# Mutating a minibinder against an actinomycete acetyltransferase

The target is an acetyltransferase from Actinomycetes, annotated as a ribosomal protein N-acetylase. The site combines an exposed helical stretch with neighbouring strands and loops, mixing aromatic and charged side chains.

Target sequence: MDSVEIVAGSFQLRPCQTVDTEWICRACQDPDIQRWTRVPSPYRSNDAFAFVTDFVPRSWESGRAAPFGVFDAVSGEGLGTVSLVSMDLGDGLAEIGYWVAPWARRRGVATAGTVAVARWAFGTLGVARLSWMAEVGNHGSRAVAERAGFTVEGTLRDRIRRRDGSRADAWIGSLLPTDLKD

Starting 91-residue binder: MIDFEDDSFYFNLMKEGIKAVLKEKFPGYSEEELEEILKEILELMANGTFEEMLDKVAEKFGFTEEEKQKLKEALDKNFDKALEFYKYPFR

Folding the sequences together gives this model.
């Protein structure tokens, strides 16, 4: 499918491009991003290169994922990512994921981005249910999901496989089109 | 900036997919010669769209339409593996 750009208040959402490689690599050095996400660890410049030059365009072309970078609408500064990390549009299902650069925290980036992507997914893609999942203990991710209007539905036992092969419980939640306020 | 000596997981999947197609097209080439072609392909990826890269690779290295499709399919196969790694960006 063709990629899109979304204006979300003071933020602009667009697919990351080659120009974004450097700030993505810098952001992904952050211990919290590495702790709570599956970004490569250690994170190297070639990981950012492969992400922006291959994974992002192929995600959009295939309709299997829809990754957005979140940018300051005025300065153009890269702030984080918000993505439909998987999509099954035949069944009207998608899952959302996000991370925020360490320099961009406590600005509402992930919440604003999540609401914007959700509105687009419901209105344009016909998504009927948007899901969210986070490792138990990732309170930052849960706070974002709850502020965006997600309902936390429960805990899945041993759902997350960590990099070291150990397993962890996951919170699961959902957002429906009727949950978003006009 | 590309670091050709970095052993990153997804980057290595990309390199192996491209190299497999290059080995089939250039069976008499040394590993060093294949690595030089690979480096040029990765630089084309850095400086354009995926579709532009495919067109430039075909023009520069004499890929037929069938061989362009093989390169695309090799990268598609490795994308499925990468999708499983990035599917849960660890919320």
């Amino acid at each position: 499918m063709d990629s899109v750009e979304i204006v979300a208040g003071s933020f602009q959402l667009r697919p990351c491009q080659t120009v974004d490689t450097e700030w993505i690599c810098r952001a992904c050095q952050d211990p919290d991003i590495q702790r709570w996400t599956r970004v490569p660890s250690p994170y190297r410049s070639n990981d950012a290169f492969a992400f922006v030059t291959d994974f992002v365009p192929r995600s959009w072309e295939s309709g299997r994922a829809a990754p957005f970078g979140v940018f300051d609408a005025v300065s153009g500064e890269g702030l984080g990512t918000v993505s439909l990390v998987s999509m099954d549009l035949g069944d009207g299902l998608a899952e959302i994921g996000y991370w925020v650069a360490p320099w961009a925290r406590r600005r509402g980036v992930a919440t604003a981005g999540t609401v914007a992507v959700a509105r687009w997914a419901f209105g344009t893609l016909g998504v009927a249910r948007l899901s969210w999942m986070a490792e138990v203990g990732n309170h930052g991710s849960r706070a974002v999901a709850e502020r965006a209007g997600f309902t936390v539905e429960g805990t899945l036992r041993d759902r997350i496989r960590r990099r070291d092969g150990s397993r962890a419980d996951a919170w699961i939640g959902s957002l429906l089109p009727t949950d978003l306020k006009d | 900036m590309i670091d050709f000596e970095d052993d990153s997981f997804y980057f290595n999947l990309m390199k192996e997919g491209i190299k497999a197609v290059l080995k089939e097209k250039f069976p008499g080439y040394s590993e060093e010669e294949l690595e030089e072609i690979l480096k040029e392909i990765l630089e084309l990826m850095a400086n354009g769209t995926f579709e532009e890269m495919l067109d430039k690779v075909a023009e520069k290295f004499g890929f037929t339409e069938e061989e362009k499709q093989k390169l695309k399919e090799a990268l598609d196969k490795n994308f499925d593996k990468a999708l499983e790694f990035y599917k849960y960006p660890f919320r």

Every structure and outcome here comes from prediction, and no binding is measured. Each round mutates the template, meaning the best binder so far, and is compared with it.

## Round 1: Leu83 to Phe

What happens to binding when the binder carries Leu83 to Phe?

Prediction: It probably stays level. In the fourth helix, either side chain rests against target Phe55 and Arg64, so the ring finds no new partner. The template stands.

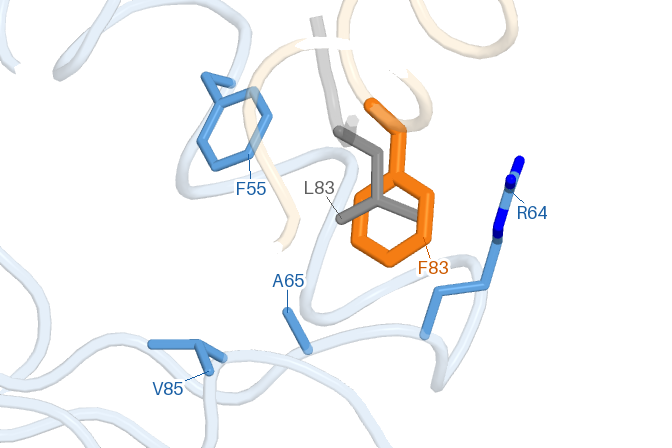
Leu83 to Phe near target Phe55 and Arg64, with the old side chain gray, the new orange and the target blue. The close-ups each come from a single predicted structure, whose polar contacts are dashed; a bond that most other predictions lack is treated as absent in the text.

## Round 2: Met45 to Val

Is the Met45 to Val variant stronger or weaker than the template?

Prediction: Weaker. Met45, in the second helix, lies against target Asp54, while the variant has no reliable placement. Short, branched valine may suit the helix less well.

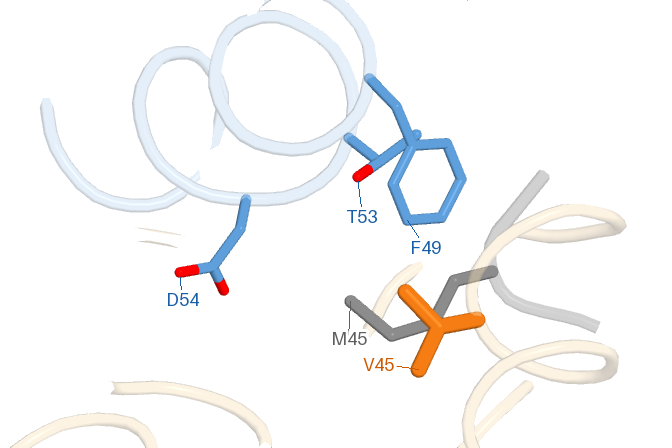
Met45 to Val near target Phe49, Thr53 and Asp54.

## Round 3: Ala46 to Leu, Asp76 to Ser, Phe90 to Tyr

Should we expect these mutations to improve the binder?

Prediction: No, expect a decline, with uncertain docking. In the template, Ala46 touches target Phe49, Asp76 forms a salt bridge with target Arg58, and Phe90 grazes target Thr37. Losing the charge pair could matter, but no mutation is tested alone.

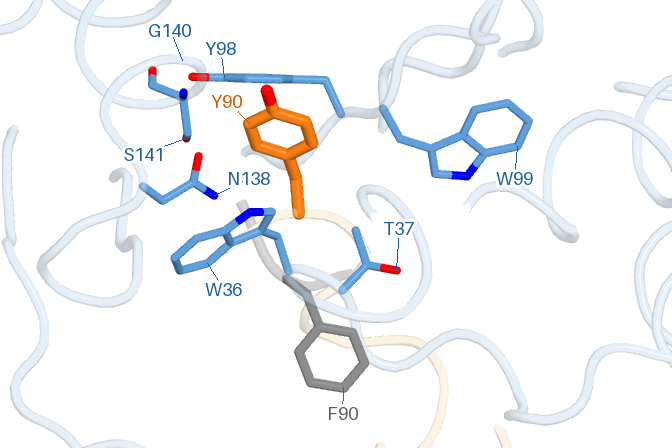
Phe90 to Tyr near target Trp36, Thr37, Tyr98 and Trp99.

## Round 4: Asp6 to Trp, Ser8 to Arg, Phe11 to His

In brief, what do these mutations do to binding?

Prediction: A large decline, leaving no dependable pose. Originally, Asp6 brushes target Arg44, Ser8 hydrogen-bonds to target Asp47, and Phe11 covers target Asn46, Phe49 and Ala50. Polar histidine may cover that patch poorly, though the effects cannot be separated.

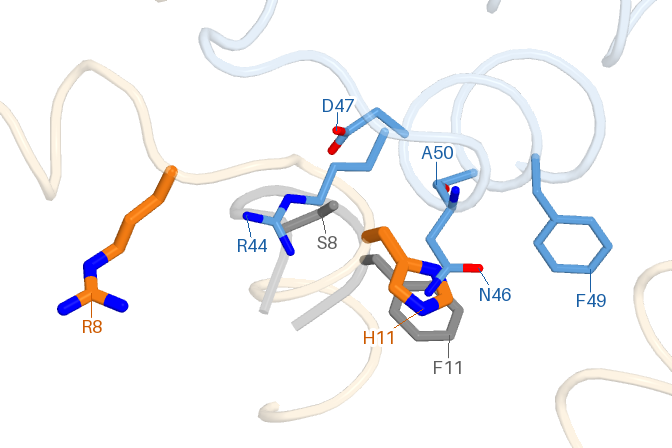
Phe11 to His and Ser8 to Arg near target Asn46, Asp47, Phe49 and Ala50.

## Round 5: Asp6 to Ser

What happens to binding with Asp6 to Ser?

Prediction: Probably little. This loop position gives up only a glancing contact with target Arg44, so its charge seems dispensable. The template is retained.

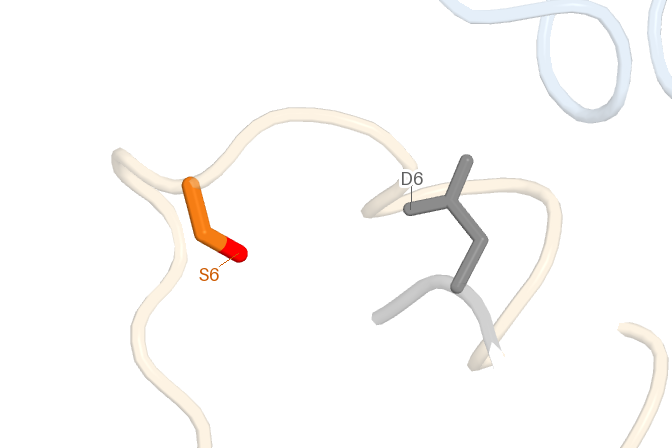
Asp6 to Ser, with the old binder overlaid on the new pose.

## Round 6: Phe79 to Pro

Is the Phe79 to Pro variant stronger or weaker?

Prediction: Much weaker, with no trustworthy placement. Phe79 sits against target Phe55, Arg58 and Ser59. Proline removes that aromatic surface and probably disrupts the fourth helix.

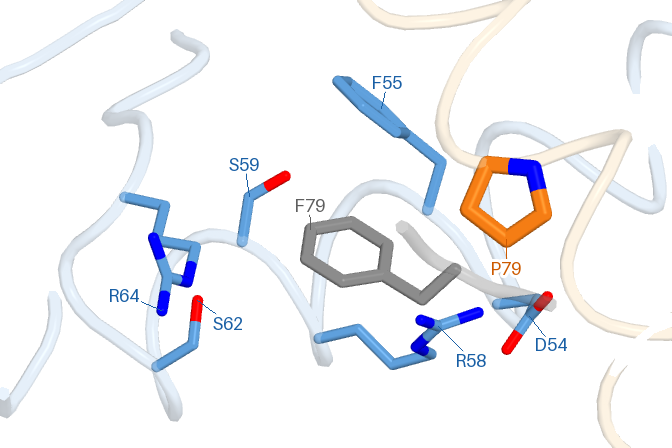
Phe79 to Pro near target Phe55, Arg58 and Ser59.

## Round 7: Phe79 to Tyr

Should we expect Phe79 to Tyr to help?

Prediction: No, expect no meaningful change. Tyrosine keeps the ring's contacts and hydrogen-bonds to target Ser59, while binder Tyr88 loses its hydrogen bond to target Arg159. Phenylalanine stays.

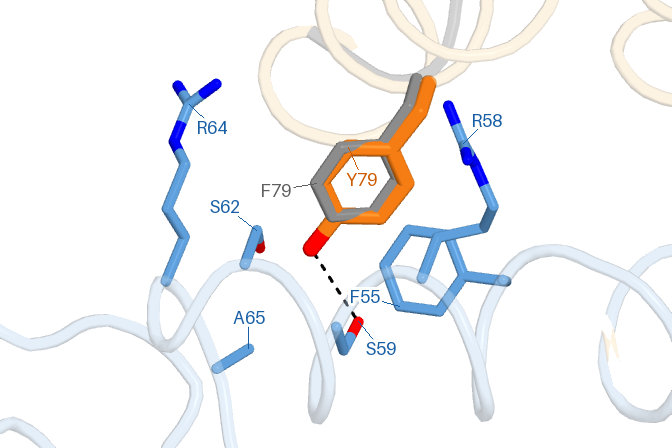
Phe79 to Tyr near target Phe55, Arg58 and Ser59.

## Round 8: Asp6 to Glu, Met14 to Leu, Pro89 to Gln

How do these mutations affect binding?

Prediction: Improvement. The longer Glu6 reaches target Arg44 and hydrogen-bonds to target Ser45. Leu14 keeps methionine's contact with target Asp54 but leaves Phe49 and Ala50.

Where Pro89 only skims the target, Gln89 nestles against its Arg38 and Val39 and pairs backbones with Arg38, plausibly using the amide hydrogen that proline lacks. The mutations share the credit, and all enter the template.

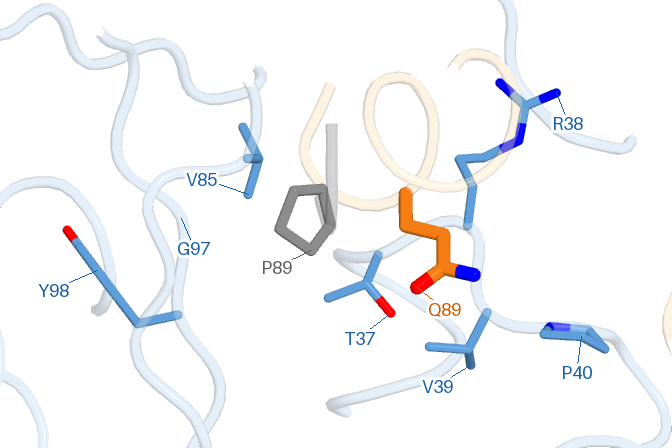
Pro89 to Gln near target Thr37, Arg38 and Val39.

## Round 9: Lys15 to Phe

What happens to binding with Lys15 to Phe?

Prediction: It probably improves. Neither side chain contacts the target consistently from the first helix, so the effect may be indirect. Nearby, binder Tyr10 settles against target Asp47 and Phe51 and loses its hydrogen bond to Asp54. Phe15 is carried forward.

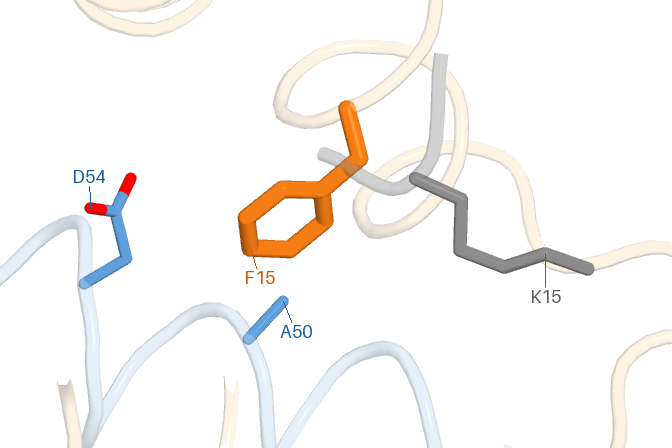
Lys15 to Phe near target Ala50 and Asp54.

## Round 10: Leu83 to Phe

On this template, is Leu83 to Phe stronger or weaker?

Prediction: Weaker. The ring keeps target Arg64 but trades Phe55 for Ser86, and binder Tyr86 loses target Ala65, Pro67 and Ser83. Bulk that is tolerated in round 1 may now dislodge a well-seated neighbour.

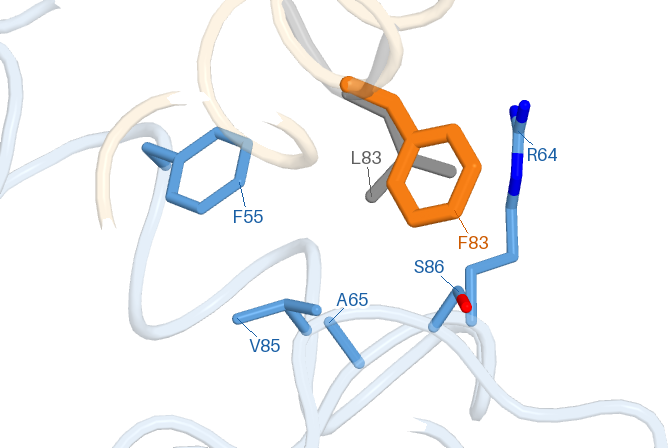
Leu83 to Phe near target Phe55, Arg64 and Ser86.

## Round 11: Tyr86 to Met

Should we expect Tyr86 to Met to improve the binder?

Prediction: No, expect a decline. From the fourth helix, tyrosine fits among target Phe51, Phe55, Ala65, Pro67 and Val85 and hydrogen-bonds to Ser83. Methionine keeps only Phe55, suggesting that greasiness cannot replace the ring and hydroxyl.

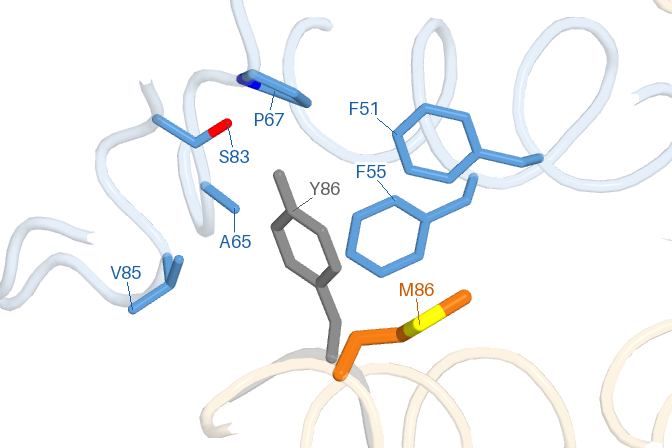
Tyr86 to Met near target Phe55, Pro67 and Ser83.

## Round 12: Ala82 to Ile

What does Ala82 to Ile do to binding?

Prediction: Decline. Both side chains touch target Phe55, and the contacts do not explain the difference. This helical position may simply prefer something small.

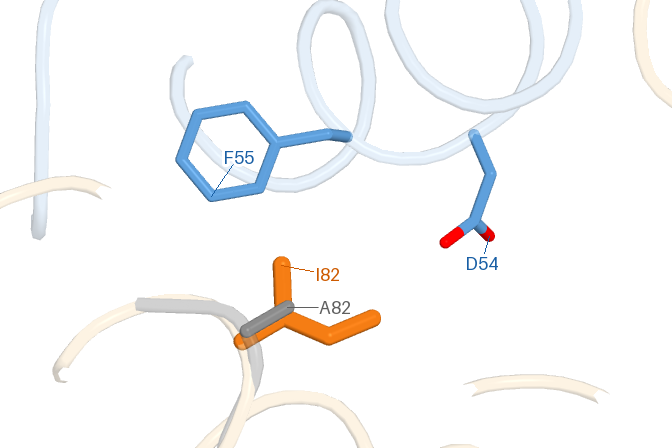
Ala82 to Ile near target Asp54 and Phe55.

## Round 13: Tyr10 to Asn

What happens to binding with Tyr10 to Asn?

Prediction: It probably improves greatly. Tyrosine touches target Pro40, Asp47, Phe51 and Phe55, whereas asparagine keeps only Pro40. However, binder Asp7 gains a salt bridge with target Arg163, and binder Lys39 meets target Phe49. The smaller residue may let the loop settle better. This becomes the template.

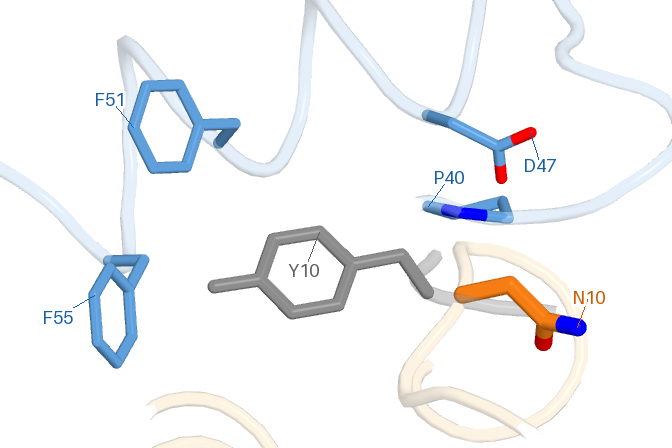
Tyr10 to Asn near target Pro40, Asp47, Phe51 and Phe55.

## Round 14: Tyr86 to Ala

Is the Tyr86 to Ala variant stronger or weaker?

Prediction: Weaker. Alanine retains only target Val85, and the binder shifts. As with methionine, the hydrogen bond to target Ser83 disappears, as does the backbone pairing between binder Gln89 and target Arg38. Tyrosine appears to anchor this end.

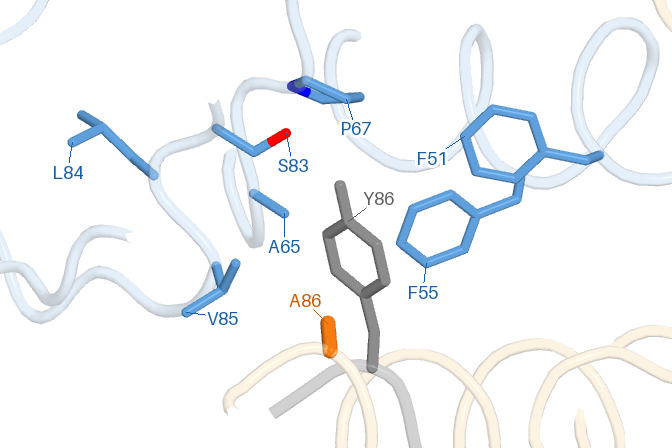
Tyr86 to Ala near target Phe55, Ser83 and Val85.

## Round 15: Gln89 to Tyr

Should we expect Gln89 to Tyr to help?

Prediction: No, expect a decline. Tyrosine preserves the contacts with target Arg38 and Val39, but binder Arg91 loses its backbone bond to target Trp36. The ring may unsettle the tail.

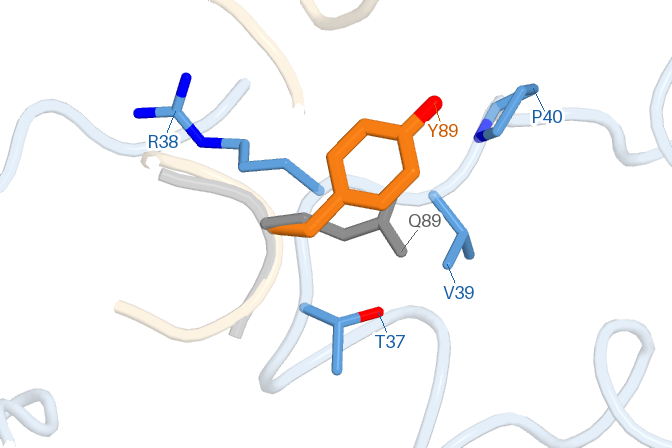
Gln89 to Tyr near target Arg38 and Val39.

## Round 16: Phe79 to Asp, Asp80 to Tyr, Arg91 to Trp

In brief, how do these mutations affect binding?

Prediction: A steep decline, with no credible docking. The variant lacks the ring against target Phe55, the acid paired with target Arg64, and the terminal arginine paired with target Glu95. Any of these losses could contribute.

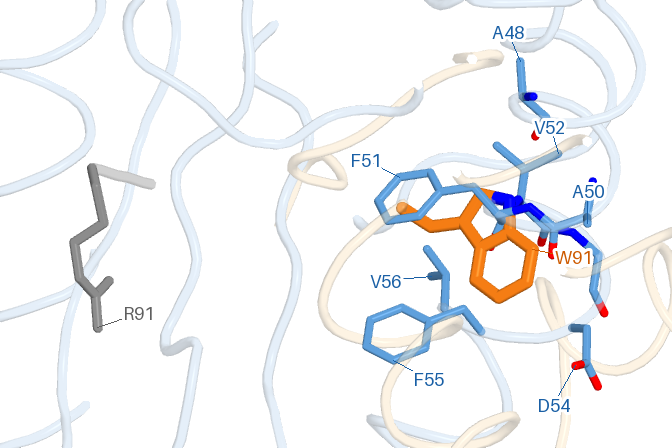
Arg91 to Trp, with the variant overlaid on the earlier pose, near target Phe51, Asp54 and Phe55.

## Round 17: Phe9 to Tyr

What happens to binding with Phe9 to Tyr?

Prediction: It probably stays level. Either ring only grazes target Pro40 from the loop, and the hydroxyl finds no target partner. The template is unchanged.

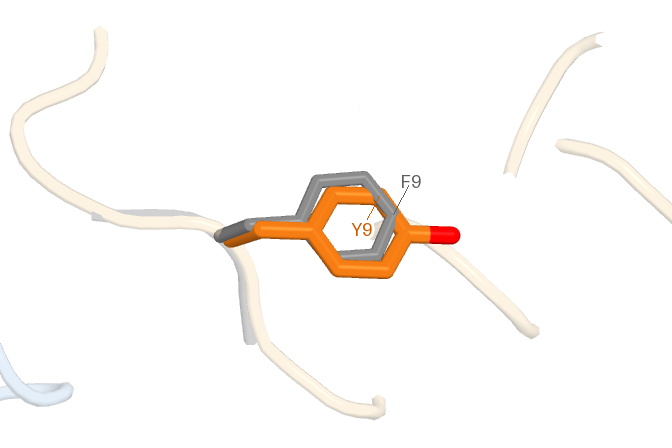
Close-up of Phe9 to Tyr.

## Round 18: Phe79 to Tyr

On this template, is Phe79 to Tyr stronger or weaker?

Prediction: Much weaker. Tyrosine keeps the ring's contacts, again hydrogen-bonds to target Ser59, and also touches Arg64. Binder Arg91 loses its backbone bond to target Trp36, but the contacts hardly explain so large a drop. Given round 7, tolerance seems to depend on the template.

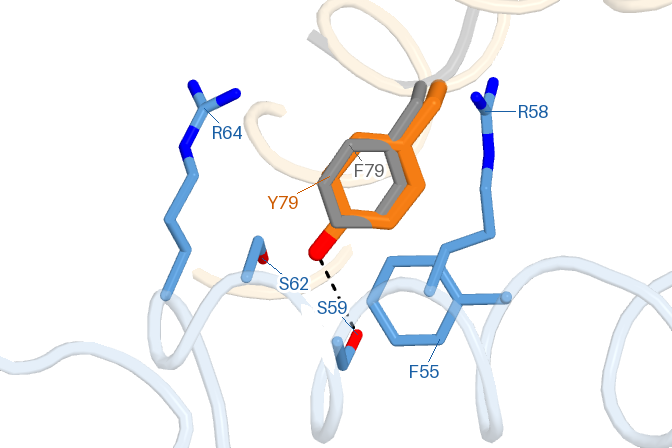
Phe79 to Tyr near target Phe55, Ser59 and Arg64.

## The final design

The best design comes from round 13 and carries Asp6 to Glu, Tyr10 to Asn, Met14 to Leu, Lys15 to Phe and Pro89 to Gln. It is predicted to bind far better than the start, with a confidently modelled interface.

Final sequence: MIDFEEDSFNFNLLFEGIKAVLKEKFPGYSEEELEEILKEILELMANGTFEEMLDKVAEKFGFTEEEKQKLKEALDKNFDKALEFYKYQFR

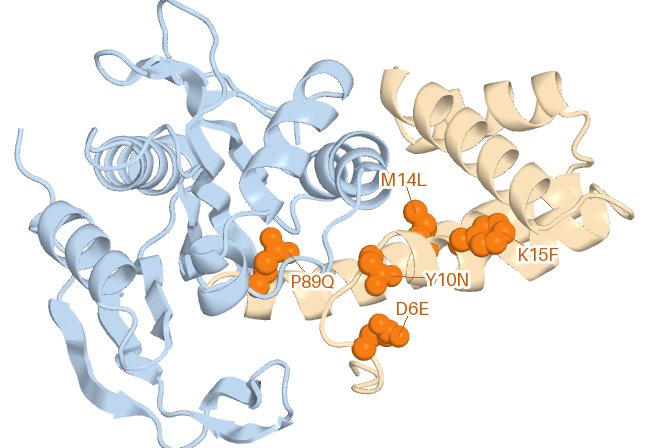
The final complex, with the target pale blue, the binder pale orange and the mutated side chains as orange spheres.

## What this target wants

The predictions favor a fourth helix that surrounds target Phe55 with phenylalanine at binder position 79, small alanine at 82, leucine at 83 and tyrosine at 86, whose hydroxyl can reach target Ser83.

The favored model also pairs binder Asp7 with target Arg161 and Arg163, Asp76 with Arg58, Asp80 with Arg64, and Arg91 with Glu95, although none of these pairs is tested alone. In the tail, binder Gln89 pairs backbones with target Arg38, and Phe90 rests on the target's strands. Elsewhere, the predictions prefer asparagine to tyrosine at binder position 10, and phenylalanine to lysine at 15.

They argue against proline or tyrosine at binder position 79, extra bulk at 82, 83 or 89, valine at 45, and removing the ring at 86. A mutation that looks harmless on one template can carry a predicted cost on another.